The target is a response regulatory domain-containing protein from the Cyanobacteriota/Melainabacteria group.

Target sequence: MAKKILIIEDYPATSKMIADILELEGFEAVIEPDGITGLKKAAEEKPDLILLDIMLPGMDGLEVCTALKTDPRTKTIPIIILSVKASNEEIKAGLDCGAEDYITKPFEPLQLIEAVKKYLI

Starting binder sequence: MKDAEDRAIEALAFYLAFQYFLQEAKKRRENGDDDPDEIERLEKRADRYYGAFKAYLKAFRQALREEQ

Here is the predicted structure of the unmutated complex.
Amino acid sequence: MAKKILIIEDYPATSKMIADILELEGFEAVIEPDGITGLKKAAEEKPDLILLDIMLPGMDGLEVCTALKTDPRTKTIPIIILSVKASNEEIKAGLDCGAEDYITKPFEPLQLIEAVKKYLI
Amino acid sequence: MKDAEDRAIEALAFYLAFQYFLQEAKKRRENGDDDPDEIERLEKRADRYYGAFKAYLKAFRQALREEQ
Repeated sequence: MAKKILIIEDYPATSKMIADILELEGFEAVIEPDGITGLKKAAEEKPDLILLDIMLPGMDGLEVCTALKTDPRTKTIPIIILSVKASNEEIKAGLDCGAEDYITKPFEPLQLIEAVKKYLI
Repeated sequence: MKDAEDRAIEALAFYLAFQYFLQEAKKRRENGDDDPDEIERLEKRADRYYGAFKAYLKAFRQALREEQ
């Protein structure tokens, strides 16, 4: 069975690009465009990993990460943050919320693939 | 301007995706692997990302002109 990766990303061209990369590597990709539906979908789909863009409209993406890591239904799911925000302070804040890794945009497709595989076995 | 910077970041992301899919298709041809329909799908995907790269590069250039 293919491992399932939930992509929480509001920009459709970016989420489609990420899904295409992951699907070539044999993963199943599920896209959610906002934080609220992303939280619900994580509990329902029980993905093996979450890719979370913290630059979400209407909700602080770090709050989404914190909510995922405090909810018993989702707290064990590894989270990798994707963001254009690249300062040491922003990266630290993302990791302090419980994310396993932080990838800055733009990223090399192999960088994304390697990070996903690291936390999926 | 932030809008121009965002366009440049997306253009680069799509160019990197284009290269990734094109290189995967090339690798499969060179190894003699084996499913021409899959190689064609990879090449078509690469073409779509190259098209996206060009569109975002055009948008980036337009955003720069509007800053003047």

All structures and binding effects described here are computed predictions, and none has been measured.

## Mutant 1: E10V + L16Y + E24P

With E10V + L16Y + E24P in the binder's first helix, the modelled interface deteriorates. In the template (the best design so far, initially the starting binder), E10 contacts target Y11 and hydrogen-bonds to target T14, while L16 meets target E108 and E24 meets target L24. The mutant cannot be placed reliably. Valine cannot form that hydrogen bond and proline tends to break helices, but neither effect is isolated.

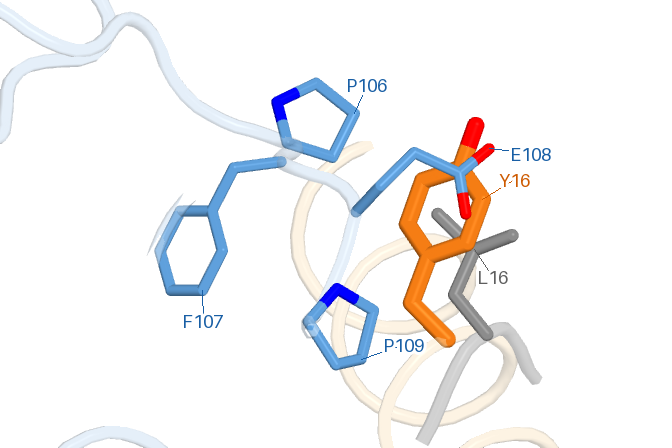
L16Y overlaid on the template's pose near target P106–P109, with the old side chain gray, the new one orange and target residues blue. Here and below, any dashes link polar atoms that lie close in one sampled model; the discussion ignores those that don't recur across predictions.

## Mutant 2: E10S + E24K + R45S

The combination E10S + E24K + R45S is predicted to be deleterious. On the binder's second helix, R45 forms a salt bridge with target D20, although it also lies near the like-charged target K16. Serine cannot keep that bridge, and shortening E10 may sacrifice its hydrogen bond. The binding geometry is uncertain, so these explanations are tentative.

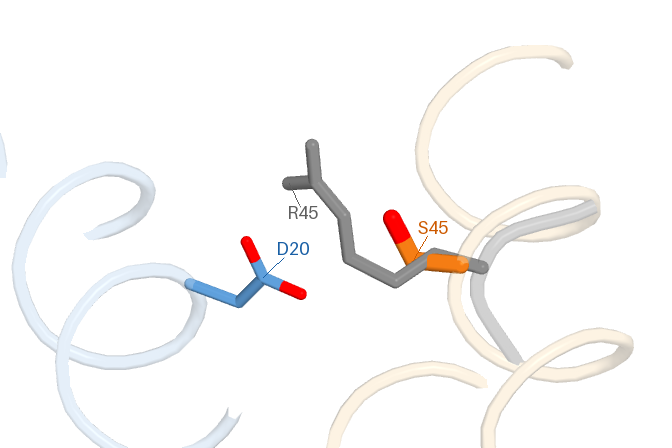
R45S overlaid on the template's pose beside target D20.

## Mutant 3: E10A + R45L

E10A + R45L is expected to hurt, and again no dependable binding arrangement emerges. Both replacements exchange a charged group for hydrocarbon, which cannot reproduce the polar bonds to target T14 and D20. Their combined loss plausibly leaves the starting binder poorly anchored.

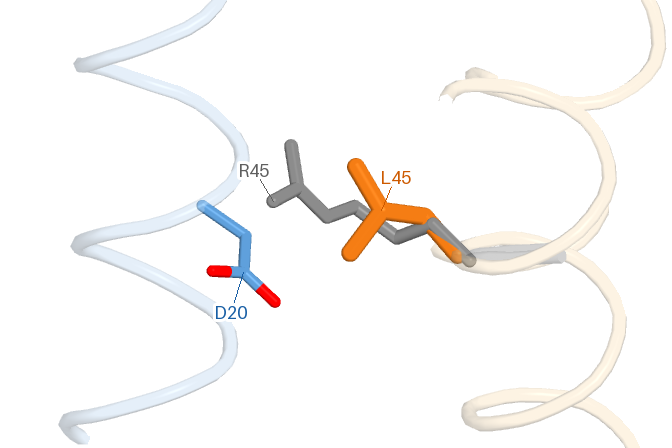
R45L overlaid on the template's pose beside target D20.

## Mutant 4: A13Q

The modelled interface improves with A13Q. Alanine at this first-helix position reaches only target M17. Glutamine retains that contact, extends to target loop residues P106 and F107, and hydrogen-bonds to the F107 backbone. Its length and amide tip appear to suit a site where a helix meets a loop with an available backbone group. This mutant becomes the template.

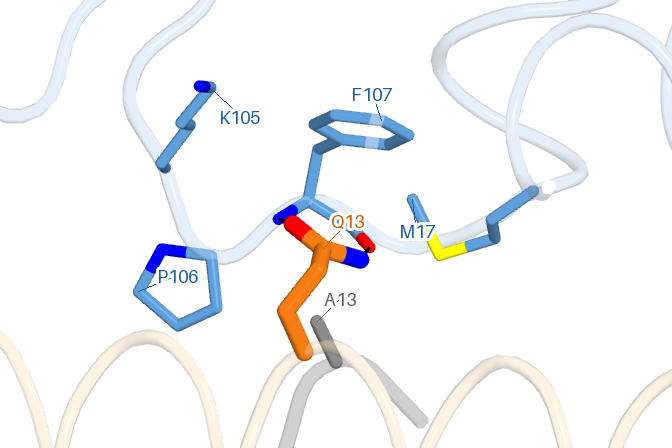
A13Q with target M17, K105, P106 and F107.

## Mutant 5: F14Y + L16W

F14Y + L16W is predicted to be harmful. Y14 contacts target A13 and M17 just as phenylalanine does, gaining no hydrogen bond for its hydroxyl. W16 rests against target P106, F107 and E108, which leucine only grazes, but binder Y20 loses contact with target L110. An unpaired hydroxyl or an oversized ring could be responsible.

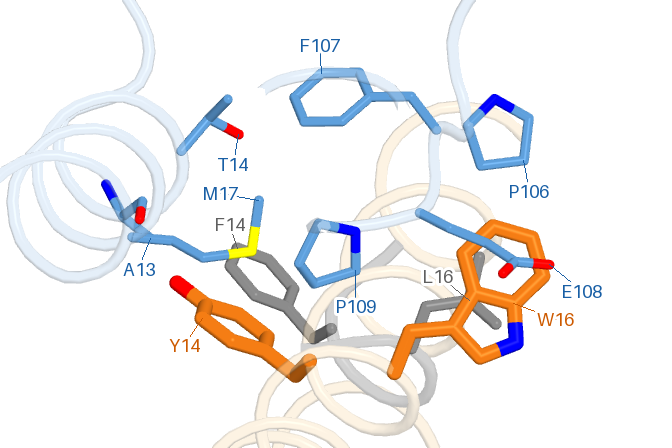
F14Y + L16W with target A13, T14, M17 and P106–P109.

## Mutant 6: F14I + L16E + L42Y

With F14I + L16E + L42Y, the modelled interface deteriorates sharply. No trustworthy placement is found, so the new contacts are unknown. Isoleucine removes the ring lying against target A13 and M17, glutamate may bring negative charge near target E108, and tyrosine adds bulk where the second helix meets target L24. Any of these could contribute.

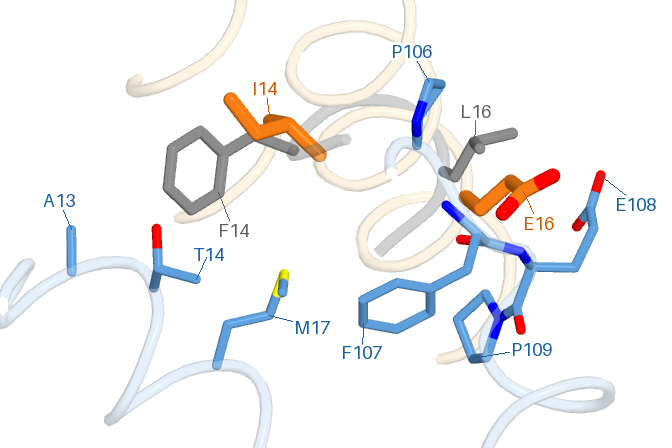
F14I and L16E overlaid on the template's pose near target A13, T14, M17 and P106–P109.

## Mutant 7: R7H + Y49R

R7H + Y49R is expected to hurt. H7 gives up a faint contact with target Y11. On the second helix, Y49 lies against target M17 and hydrogen-bonds to its backbone and to target D20. Arginine keeps the M17 contact and forms a salt bridge with D20, but loses the backbone bond. The new charge pair may be a poor substitute for tyrosine's hydrogen bonding.

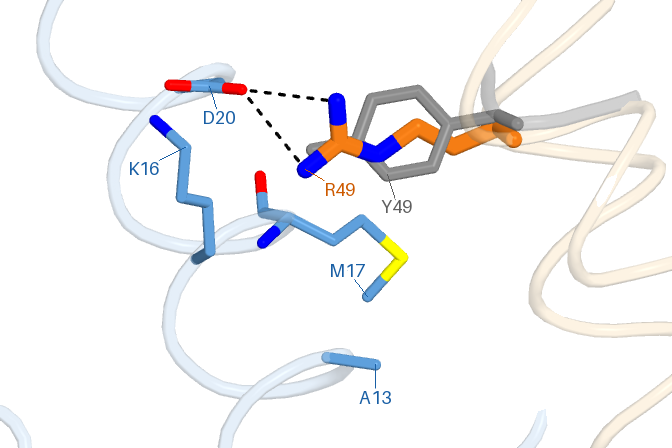
Y49R with target A13, K16, M17 and D20.

## Mutant 8: L16F + R45S

L16F + R45S is predicted to be neutral. F16 sits more fully against target P106, F107 and E108, while S45 abandons the salt bridge with target D20 and binder Y20 loses target L110. Gains and losses may cancel, and the bridge appears dispensable in this setting. The template is unchanged.

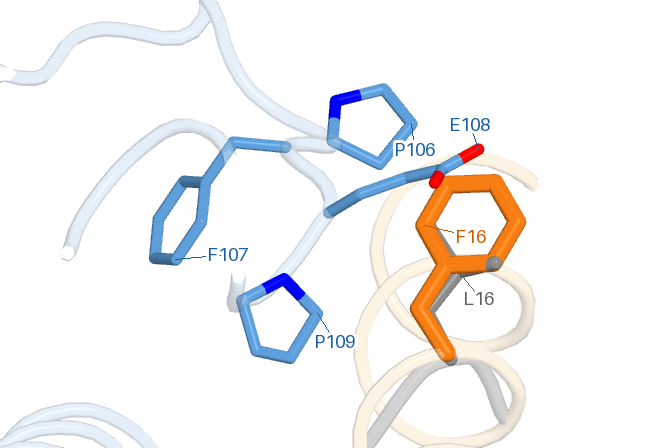
L16F with target P106–P109.

## Mutant 9: L12R + R45K

L12R + R45K is predicted to be beneficial. R12, on the first helix, contacts target P106 as leucine does, presumably through its hydrocarbon stem, and K45 preserves the salt bridge with target D20. Added positive charge might suit the acidic target, but the unchanged contacts do not explain the gain. Both replacements enter the template.

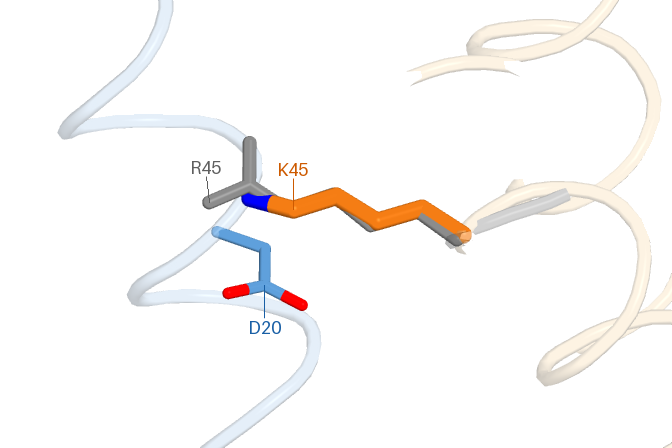
R45K beside target D20.

## Mutant 10: L16Y + F21Y

L16Y + F21Y is expected to hurt considerably. In the template, L16 meets target E108, and F21, also on the first helix, covers target D20, I21 and L24. A hydroxyl could be costly on that largely nonpolar patch. However, the mutant's placement is unreliable, and L16Y also appears in the unfavorable mutant 1, so either tyrosine may be responsible.

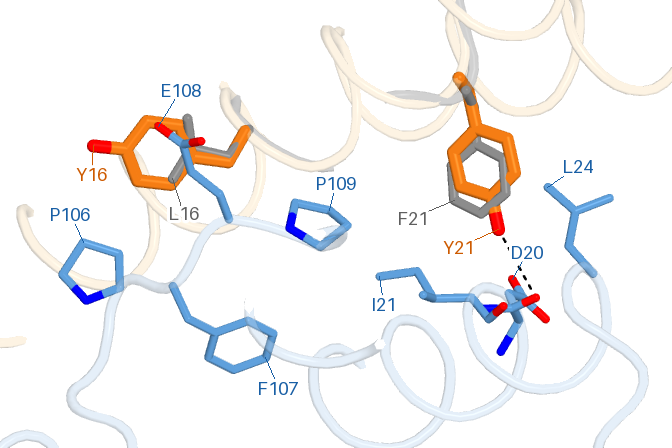
L16Y + F21Y with target D20, I21, L24 and P106–P109.

## Mutant 11: L16F + A25G

The modelled interface is about as good with L16F + A25G as without. F16 adds target P106 and F107 to leucine's contact with E108, but binder Y20 again loses target L110. Position 25 has no persistent target contact in either form, though glycine may loosen the first helix. Neither replacement is retained.

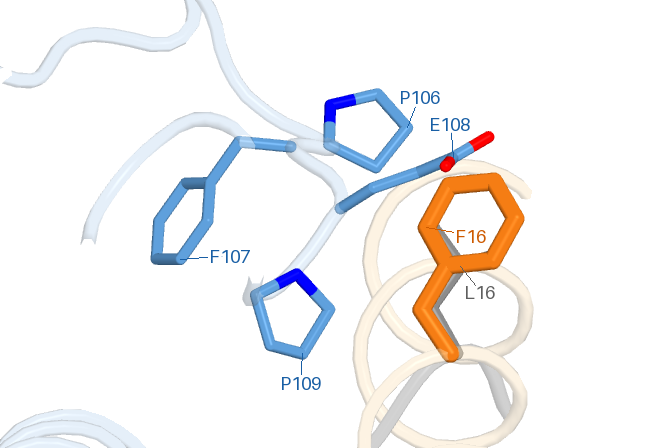
L16F against target P106–P109.

## Mutant 12: K44R + A52L

K44R + A52L, both on the second helix, is predicted to be helpful. Position 44 stays clear of the target, whereas L52 just reaches target A13, which alanine does not. A little more nonpolar coverage may contribute, although so light a contact is an incomplete explanation. The pair is carried forward.

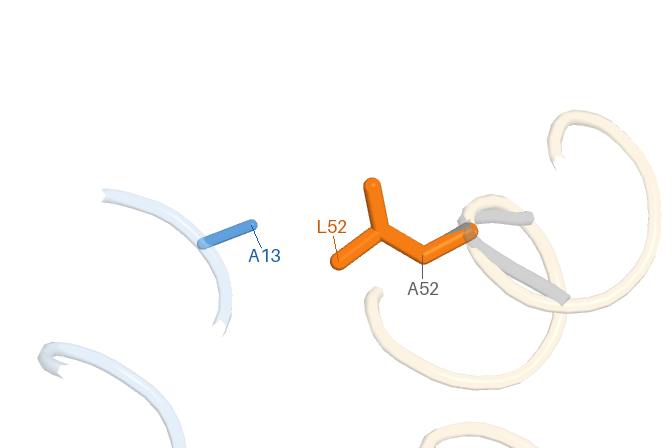
A52L beside target A13.

## Mutant 13: Q13W + R28Q + E38R

Q13W + R28Q + E38R is predicted to be strongly deleterious. W13 keeps glutamine's contacts, including the hydrogen bond to the target F107 backbone, and adds target T14 and K105. Positions 28 and 38 lose their marginal contacts with target L24. These changes do not explain so large a decline. The bulky ring may fit with strain, or the other replacements may disturb the binder's own helices.

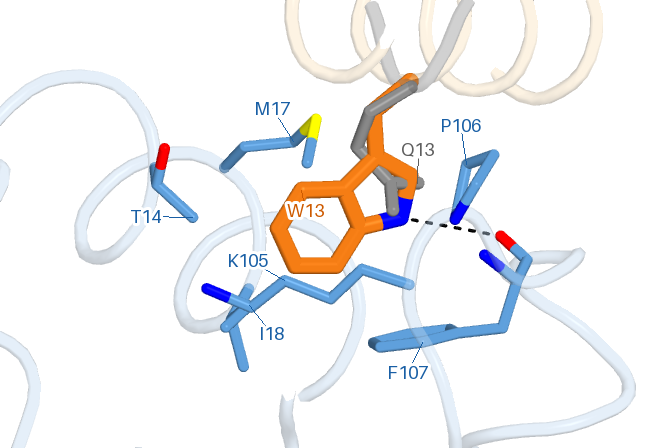
Q13W with target T14, M17, I18, K105, P106 and F107.

## Mutant 14: E10A + Q13N + A55E

E10A + Q13N + A55E is predicted to be harmless, but without benefit. N13 reproduces glutamine's contacts and backbone hydrogen bond, suggesting that either amide serves. E10 only brushes target Y11 in this template, so alanine sacrifices little, and E55 makes no lasting contact. Binder Y56 loses its contact and hydrogen bond with target Y11, while binder I9, Y49 and L52 settle against target P106, D20 and A13, respectively. The template stands.

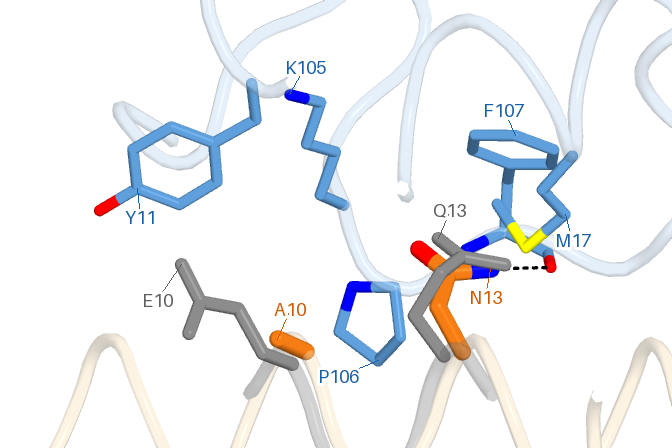
Q13N and E10A with target Y11, M17, K105, P106 and F107.

## Mutant 15: D6W + L16F + Q19R

The modelled interface improves with D6W + L16F + Q19R, all on the first helix. Neither position 6 nor 19 engages the target steadily, before or after. F16 again extends from target E108 across P106 and F107, this time without a loss at binder Y20. Because L16F also occurs in two neutral mutants, the gain may depend on its companions, which make the binder more positive. All three join the template.

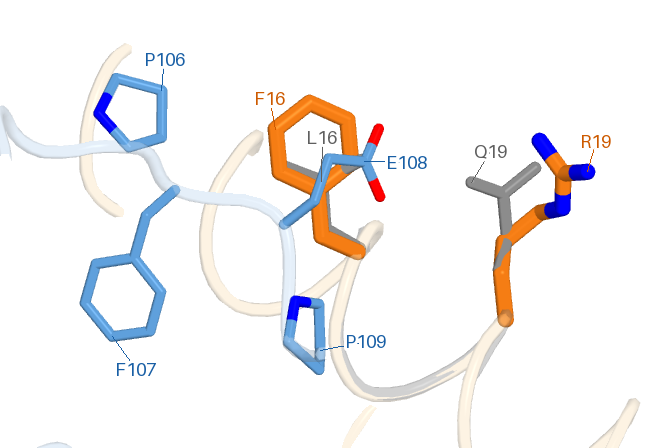
L16F and Q19R, shown with target P106–P109.

## Mutant 16: E40R + L42I + Y56N

E40R + L42I + Y56N, on the second helix, is expected to help. Position 40 remains away from the target, and I42 preserves the nonpolar contact with target L24. N56 relinquishes tyrosine's contact and hydrogen bond with target Y11. Binder E10 and F14 now lie against Y11, and E10 regains its hydrogen bond to target T14. Removing the ring may let the first helix settle closer, though no replacement is isolated. All three are retained.

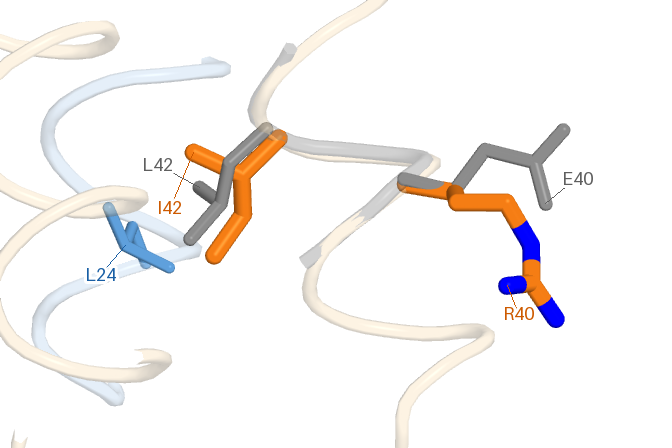
L42I and E40R, shown with target L24.

## The final design and the target's preferences

Mutant 16 is the best design overall, with a confidently modelled interface and far better predicted binding than the start. It carries D6W + L12R + A13Q + L16F + Q19R + E40R + L42I + K44R + R45K + A52L + Y56N.

Final binder sequence: MKDAEWRAIEARQFYFAFRYFLQEAKKRRENGDDDPDEIRRIERKADRYYGLFKANLKAFRQALREEQ

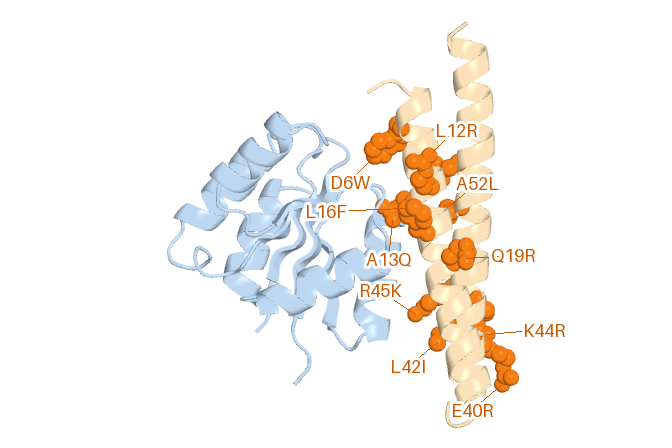
The final complex, with the target pale blue, the binder pale orange and side chains that differ from the start as orange spheres.

The predictions favor a binder that covers the target's nonpolar helical surface and bonds to its polar margins. Binder F14, A17 and Y49 surround target M17, F21 and I42 cover target L24, and Y20 spans target I21, L24, P109 and I113 while hydrogen-bonding to target E25. At the target's P106–E108 loop, the best-supported feature is an amide at binder position 13 bonding to the F107 backbone, flanked by I9, R12 and a leucine or phenylalanine at 16. Target D20 is matched by binder Y49 and the positive K45 and R48, while binder E10 serves target Y11 and T14.

The predictions argue against tryptophan at binder position 13, tyrosine, tryptophan or glutamate at 16, proline at 24, replacing F14, F21 or Y49, and stripping the charges from 10 and 45 together. Each of these cautions rests on combined replacements and is therefore provisional.